A leucine on a helix of the target, an archaeal thioredoxin domain-containing protein, lay amid a nonpolar patch bordered by charged side chains. A 90-residue minibinder was set against this site. The structures and binding effects described here were all computed, and none was measured in an experiment.

Target sequence: MSEIVELDRERFEEMITRCDKMIIVEFYSNSCRNCMSMEPVYSSLSSEMSDKAVFCRVNAELHQEISMLYGIWSVPTFKFFCRRKPIGEIVGAVNKTILRNTIVDFAQWRDNCVRGATPISYDMTGFA

Starting binder: GDELRREASRLLKEIEELDKKPPSPEIEKKLRRLMARFLKVAIKVLEEDPEFEEMVENLRKFVEKLEDPNSSGMKGMVVKMLEVLLERIQ

Modelled complex:
């Protein structure tokens, strides 16, 4: 079944480079209350939508070098990748419907990641 | 190309040696200058590859912050990020 893959730096590089599905990476911290509230949502979607994406997470406190390289300024942040290229992100906690719909939208763009794709950022921290 | 990659490697070694010294305003100023130079070299290597477009834009923002004498709070993890970045450009 599907499960959320915990990534360190080397596994992060391998995953975004080698995987032929869309990759979702949640950047989180163990002290983040919004990250805790997202855990059941993310876990549920990892099972529901395993055919559309590989669900991953990175501890942003342990791997700040990755966070800095990808411009992760707050947690949780969900970053979407197609073959190494970031194709979008969600900043902040969101409900399940929003996250599901976003995954569907980005999955439709998977085969066109290089051509015509413009990274999209949804900043949800201002909608709370 | 190859000359830019060699320059990045030399800069990182200098940054790492300077980072081992006790902190001072003079050392911090020199670290910021060297880190900005390193990032500018890395940007030149990466900017021709569309795959790295977003990363290059993010790195340009780091350069702006390092060159702003009123900016602060950047140095803790920057060296580790530079190590990862050097691996990417080699």
């Amino acid at each position: 079944m599907s499960e959320i893959v915990e990534l360190d730096r080397e596994r992060f590089e391998e995953m975004i480079t080698r995987c032929d599905k869309m990759i979702i990476v949640e950047f989180y911290s163990n002290s983040c209350r919004n990250c805790m509230s997202m855990e059941p949502v993310y876990s549920s979607l990892s099972s529901e939508m395993s055919d559309k994406a590989v669900f991953c997470r990175v501890n942003a406190e342990l791997h700040q070098e990755i966070s800095m390289l990808y411009g992760i300024w707050s947690v949780p942040t969900f970053k979407f990748f197609c073959r190494r290229k970031p194709i979008g992100e969600i900043v902040g906690a969101v409900n399940k419907t929003i996250l599901r719909n976003t995954i569907v939208d980005f999955a439709q763009w998977r085969d066109n990641c290089v051509r015509g794709a413009t990274p999209i950022s949804y900043d949800m921290t201002g909608f709370a | 190309g190859d000359e830019l990659r060699r320059e990045a490697s030399r800069l990182l070694k200098e940054i790492e040696e300077l980072d081992k010294k006790p902190p001072s305003p003079e050392i911090e100023k020199k670290l910021r200058r060297l880190m900005a130079r390193f990032l500018k070299v890395a940007i030149k290597v990466l900017e021709e590859d569309p795959e790295f477009e977003e990363m290059v834009e993010n790195l340009r923002k780091f350069v702006e912050k390092l060159e702003d004498p009123n900016s602060s709070g950047m140095k803790g993890m920057v060296v580790k990020m530079l190590e990862v970045l050097l691996e990417r450009i080699q």

That leucine, L69, and its target neighbors M68 and Y70 met the binder's third and fourth helices. Target R9, E13 and E65 faced the fourth helix, while target R84 faced the loop before the third.

## Trial 1: positions 52, 80 and 85

Three binder substitutions came together: F to M at position 52, K to M at position 80 and L to F at position 85. F52 had rested against target R84, K80 had formed a salt bridge with target E65, and L85 had touched target L69. Predicted binding was weaker, with no reliable bound arrangement, and the starting design stayed. Losing the charge pair or crowding L69 could have been responsible.

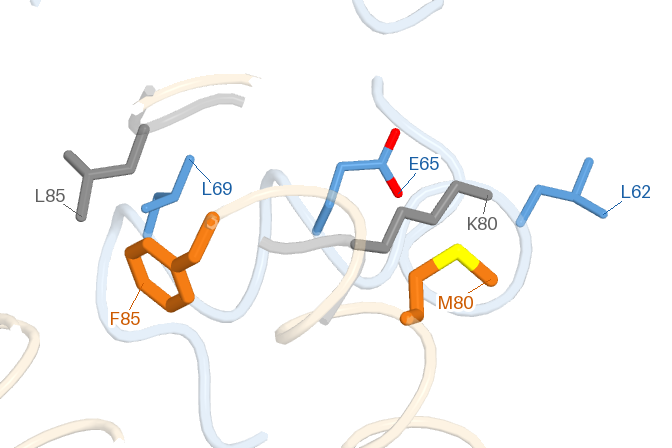
K to M at position 80 and L to F at position 85 near target E65 and L69, with old side chains gray, new ones orange and target residues blue. These views use one predicted model apiece and draw its polar contacts as dashes; some don't hold up in repeat predictions, and the text doesn't count them.

## Trial 2: position 51

The substitution was E to D at position 51, a loop site that had a salt bridge to target R84. Predicted affinity was higher, making this the best design so far. D51 kept the bridge, and binder D49 now paired with R84 too. The shorter side chain may have let both carboxylates gather around the arginine.

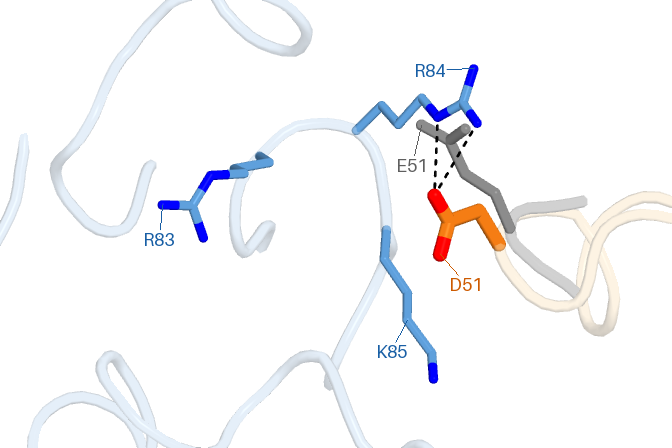
E to D at position 51, with target R83, R84 and K85.

## Trial 3: position 51

Next came D to Q at position 51, replacing the aspartate paired with target R84. Predicted binding was much weaker, and D51 was retained. The variant could not be placed on the target with confidence. Glutamine can hydrogen-bond but, unlike aspartate or glutamate, carries no charge, suggesting that this basic loop of the target called for an acid.

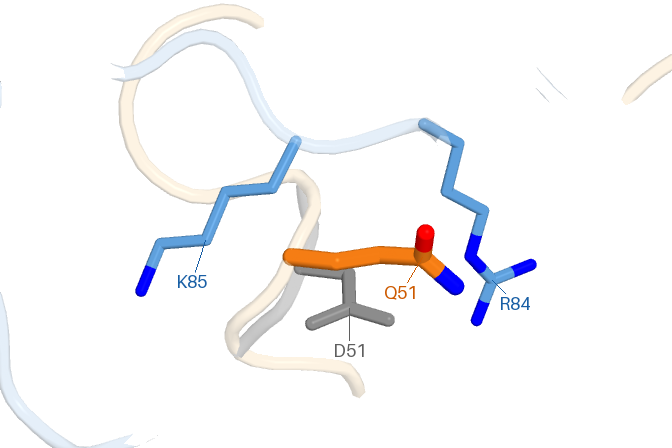
D to Q at position 51, overlaid on the earlier pose beside target R84 and K85.

## Trial 4: position 52

F to Y at position 52 added a hydroxyl to the ring lying against target R84. Predicted affinity was essentially unchanged, so F52 stayed. The tyrosine kept the contact and also hydrogen-bonded to R84. That bond may have done little more than replace one with water.

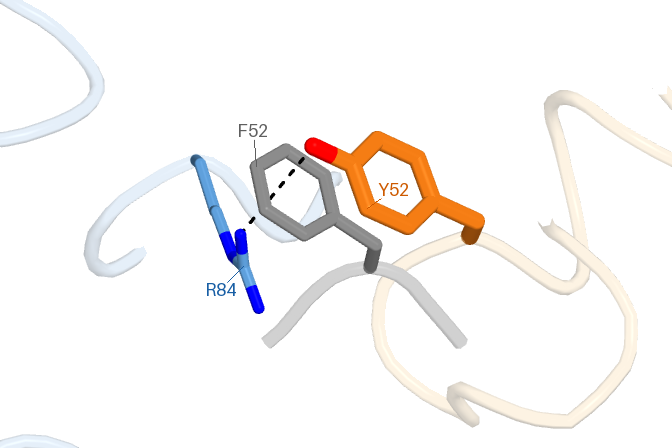
F to Y at position 52, with target R84.

## Trial 5: position 84

On the fourth helix, V to M at position 84 replaced a short, branched residue that touched target R9 and E65. The result was stronger predicted binding, and this became the best design so far. M84 kept those neighbors and reached target F12, E13, I66 and L69. Its long, flexible side chain probably filled nonpolar space beyond the reach of valine.

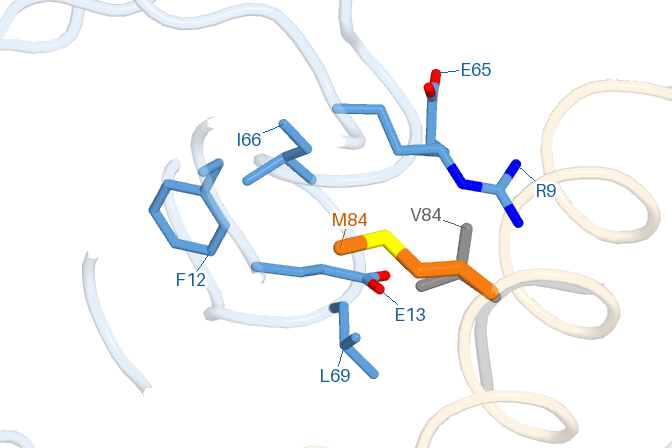
V to M at position 84, among target R9, F12, E13, E65, I66 and L69.

## Trial 6: position 87

E to D at position 87 shortened the acid paired with target R9. Predicted affinity hardly moved, and E87 was kept. D87 preserved the salt bridge, so either length apparently served. Elsewhere, binder D49 and D51 gained bridges to target R115, with no evident overall benefit.

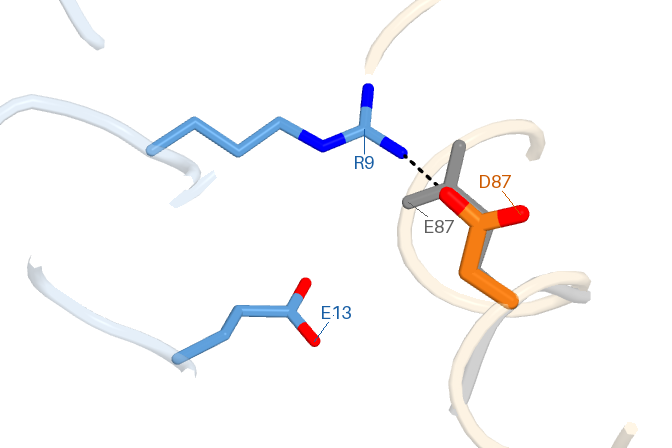
E to D at position 87, with target R9 and E13.

## Trial 7: positions 51, 55 and 87

This trial combined D to E at position 51, M to Q at position 55 and E to K at position 87. D51 had contacted target R84 and K85, M55 had lain against L69 and Y70, and E87 had paired with R9. Predicted affinity was far lower, no dependable complex emerged, and none was adopted. E51 had supported a bound pose before, so likelier causes were a polar amide on the nonpolar patch or a positive charge facing R9.

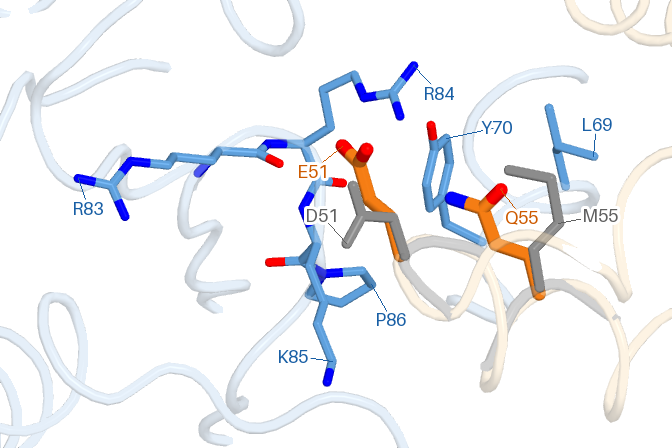
D to E at position 51 and M to Q at position 55, overlaid on the earlier pose near target L69, Y70, R84 and K85.

## Trial 8: positions 52, 55 and 58

The substitutions were F to W at position 52, M to V at position 55 and N to W at position 58. F52 had touched target R84, M55 had covered L69 and Y70, and N58 had hydrogen-bonded to the backbone of M68 and L69. With much weaker predicted binding and no trustworthy pose, the variant was dropped. Tryptophan may have crowded the backbone that asparagine had bonded, and valine may have fallen short of the patch, but the effects were not separated.

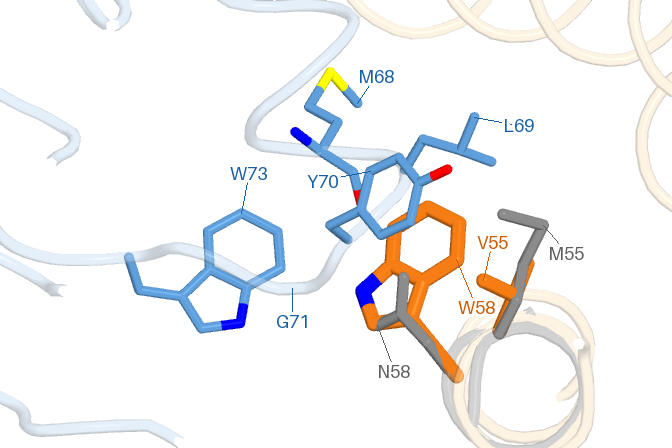
N to W at position 58 and M to V at position 55, overlaid on the earlier pose near target M68, L69 and Y70.

## Trial 9: position 77

M to V at position 77 trimmed a side chain touching target Q64, E65 and M68. Predicted binding was about as strong as before, and M77 remained. Valine still met Q64 and M68 but not E65, suggesting that a small nonpolar group sufficed here.

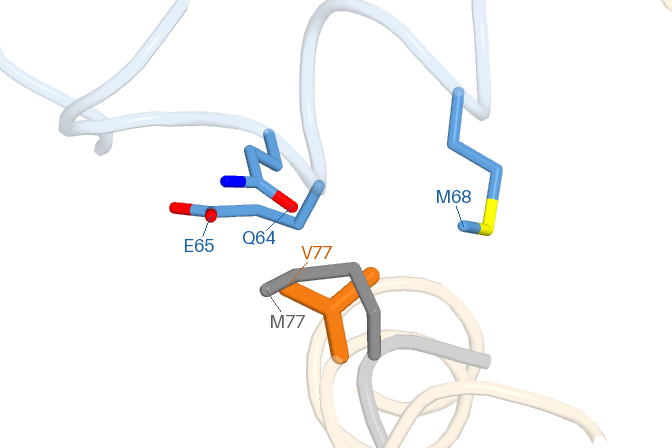
M to V at position 77, with target Q64, E65 and M68.

## Trial 10: positions 62, 80 and 84

F to T at position 62 accompanied K to Y at position 80 and M to Y at position 84. F62 had leaned on target M68 and W73, K80 on E65, and M84 on the surface around F12 and I66. Predicted affinity fell far below that of the best design so far, which stood. The variant's placement was uncertain. A rigid ring may not have fitted where methionine did, though losing the phenylalanine or lysine could also have mattered.

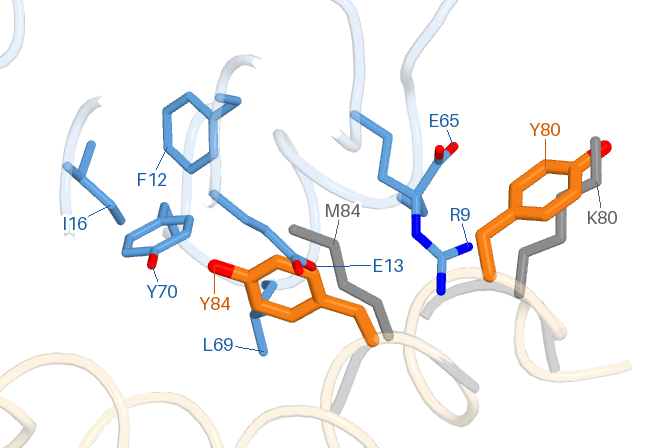
M to Y at position 84 and K to Y at position 80, overlaid on the earlier pose near target R9, F12, E65 and L69.

## Trial 11: position 53

E to K at position 53 reversed a charge on the third helix, at a residue without lasting contact with the target. Predicted binding was weaker, and E53 stayed. The lysine made no consistent contact either, so direct interactions did not explain the loss.

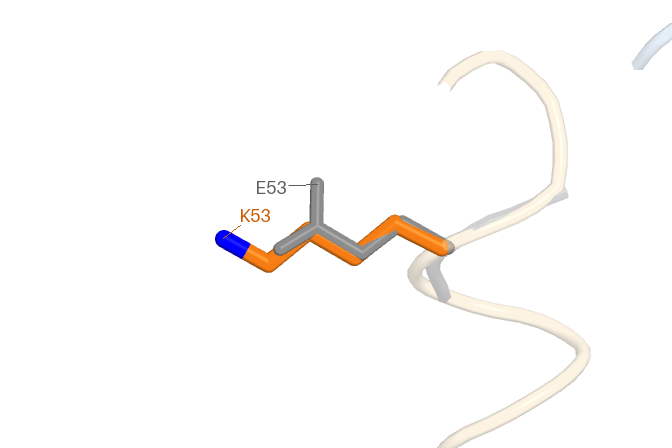
E to K at position 53, with the old binder overlaid on the new pose and no target residue near enough to draw.

## Trial 12: positions 52, 77 and 88

F to Y at position 52 and M to V at position 77 returned, joined by R to I at position 88. F52 had touched target R84, and M77 had met Q64, E65 and M68. R88 by then only grazed E13, I16, T17 and Y70. Predicted affinity was higher, and all three entered the best design so far.

Y52 and V77 kept their predecessors' partners, while I88 settled against target E13. The first two had been neutral alone, hinting that replacing a loosely engaged arginine with a nonpolar residue helped. That substitution was never tried by itself, however, so the gain may have needed the combination.

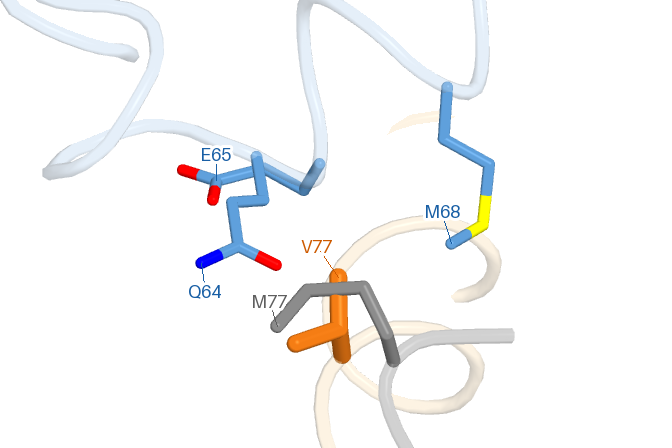
M to V at position 77, beside target Q64, E65 and M68.

## Trial 13: positions 77, 81 and 87

Here the substitutions were V to M at position 77, M to R at position 81 and E to K at position 87. V77 had touched target Q64, E65 and M68, M81 had nestled against E65, M68 and L69, and E87 had paired with R9. Far weaker predicted binding, without a credible docked structure, ruled the set out. Since M77 had been tolerated earlier, suspicion fell on burying an arginine against M68 and L69 or setting lysine opposite R9.

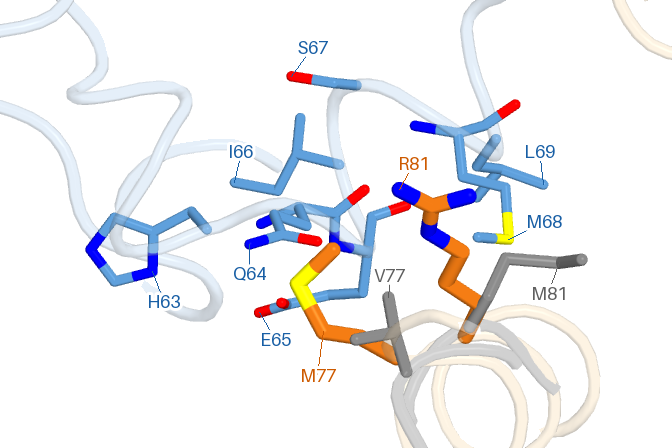
M to R at position 81 and V to M at position 77, overlaid on the earlier pose near target Q64, E65, M68 and L69.

## Trial 14: positions 23, 62 and 88

This variant carried P to K at position 23, F to L at position 62 and I to M at position 88. P23 had no regular target partner, F62 had touched M68 and W73, and I88 had touched E13. Predicted affinity stayed level, and none was carried forward. K23 remained unengaged, binder L62 met only M68, and M88 brushed target L69 and Y70. Positions 62 and 88 seemed to accept other nonpolar shapes, unless opposing effects cancelled.

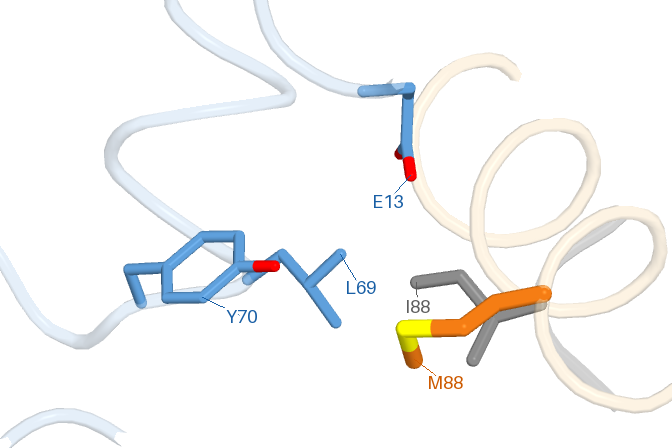
I to M at position 88, with target E13, L69 and Y70.

## Trial 15: position 73

G to P at position 73 altered a binder loop residue with no persistent target contact. Predicted binding was much the same, so glycine stayed. Proline also found no partner, and any stiffening of the loop apparently mattered little.

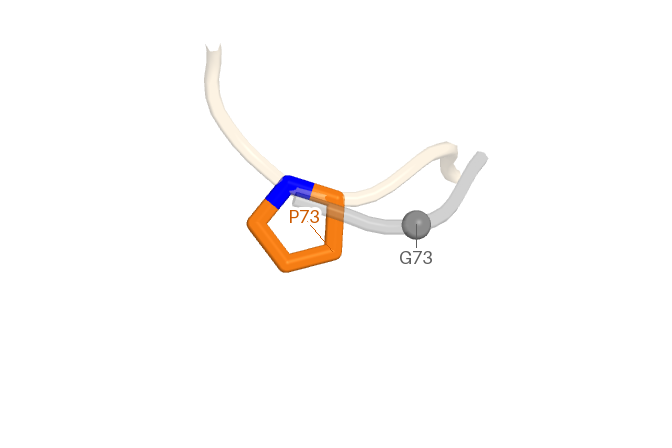
G to P at position 73, with no target residue near enough to draw.

## Trial 16: position 76

G to P at position 76 changed a fourth-helix residue that did not consistently touch the target. There was no real change in predicted affinity, and G76 was kept. P76 added no contact. Proline often disrupts helices but can be tolerated near their beginnings, as may have happened here.

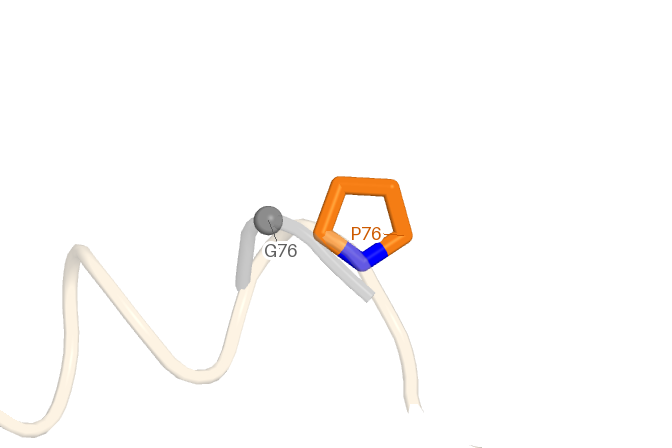
G to P at position 76, with no target residue within drawing range.

## Trial 17: position 27

I to N at position 27 put a polar group on the second helix, at a site outside the interface. Predicted binding held steady, and I27 remained. The asparagine likewise stayed clear of the target, which probably accounted for the lack of effect.

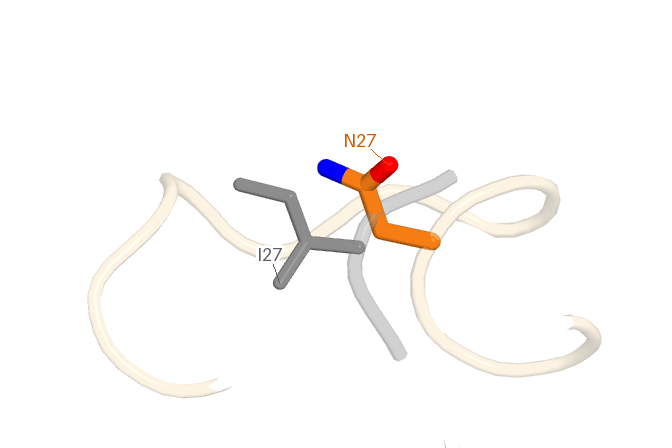
I to N at position 27, with no target residue close enough to show.

## The design and its target

The best design overall came from trial 12 and differed from the start by D51, Y52, V77, M84 and I88. Its interface was modelled with confidence, and its predicted affinity was far higher than the starting binder's.

Final binder: GDELRREASRLLKEIEELDKKPPSPEIEKKLRRLMARFLKVAIKVLEEDPDYEEMVENLRKFVEKLEDPNSSGMKGVVVKMLEMLLEIIQ

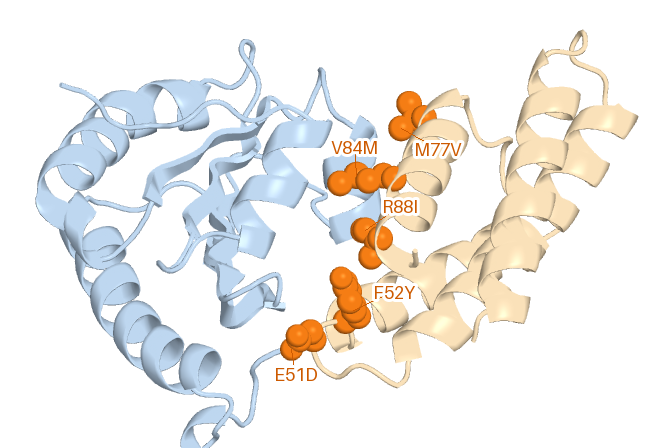
The final complex, with the target pale blue, the binder pale orange and side chains that differ from the start as orange spheres.

The predictions favored a nonpolar center flanked by acids. Binder M55, F62, M81 and L85 covered the patch formed by target M68, L69, Y70 and W73, while N58 bonded to its backbone. Flexible methionine at position 84 reached toward target F12 and I66. On one flank, D49 and D51 paired with target R84 and E54 with K79, with aspartate preferred at position 51. On the other, E83 and E87 paired with target R9. There was latitude for F or Y at position 52, M or V at 77, E or D at 87, and probably other nonpolar residues at 62 and 88.

The predictions argued most directly against removing the charge at position 51 or reversing it at 53. On the less certain evidence of combined substitutions, they also disfavored lysine opposite target R9, polar or charged residues at positions 55 and 81, replacing K80, and bulky rings at positions 58, 84 and 85.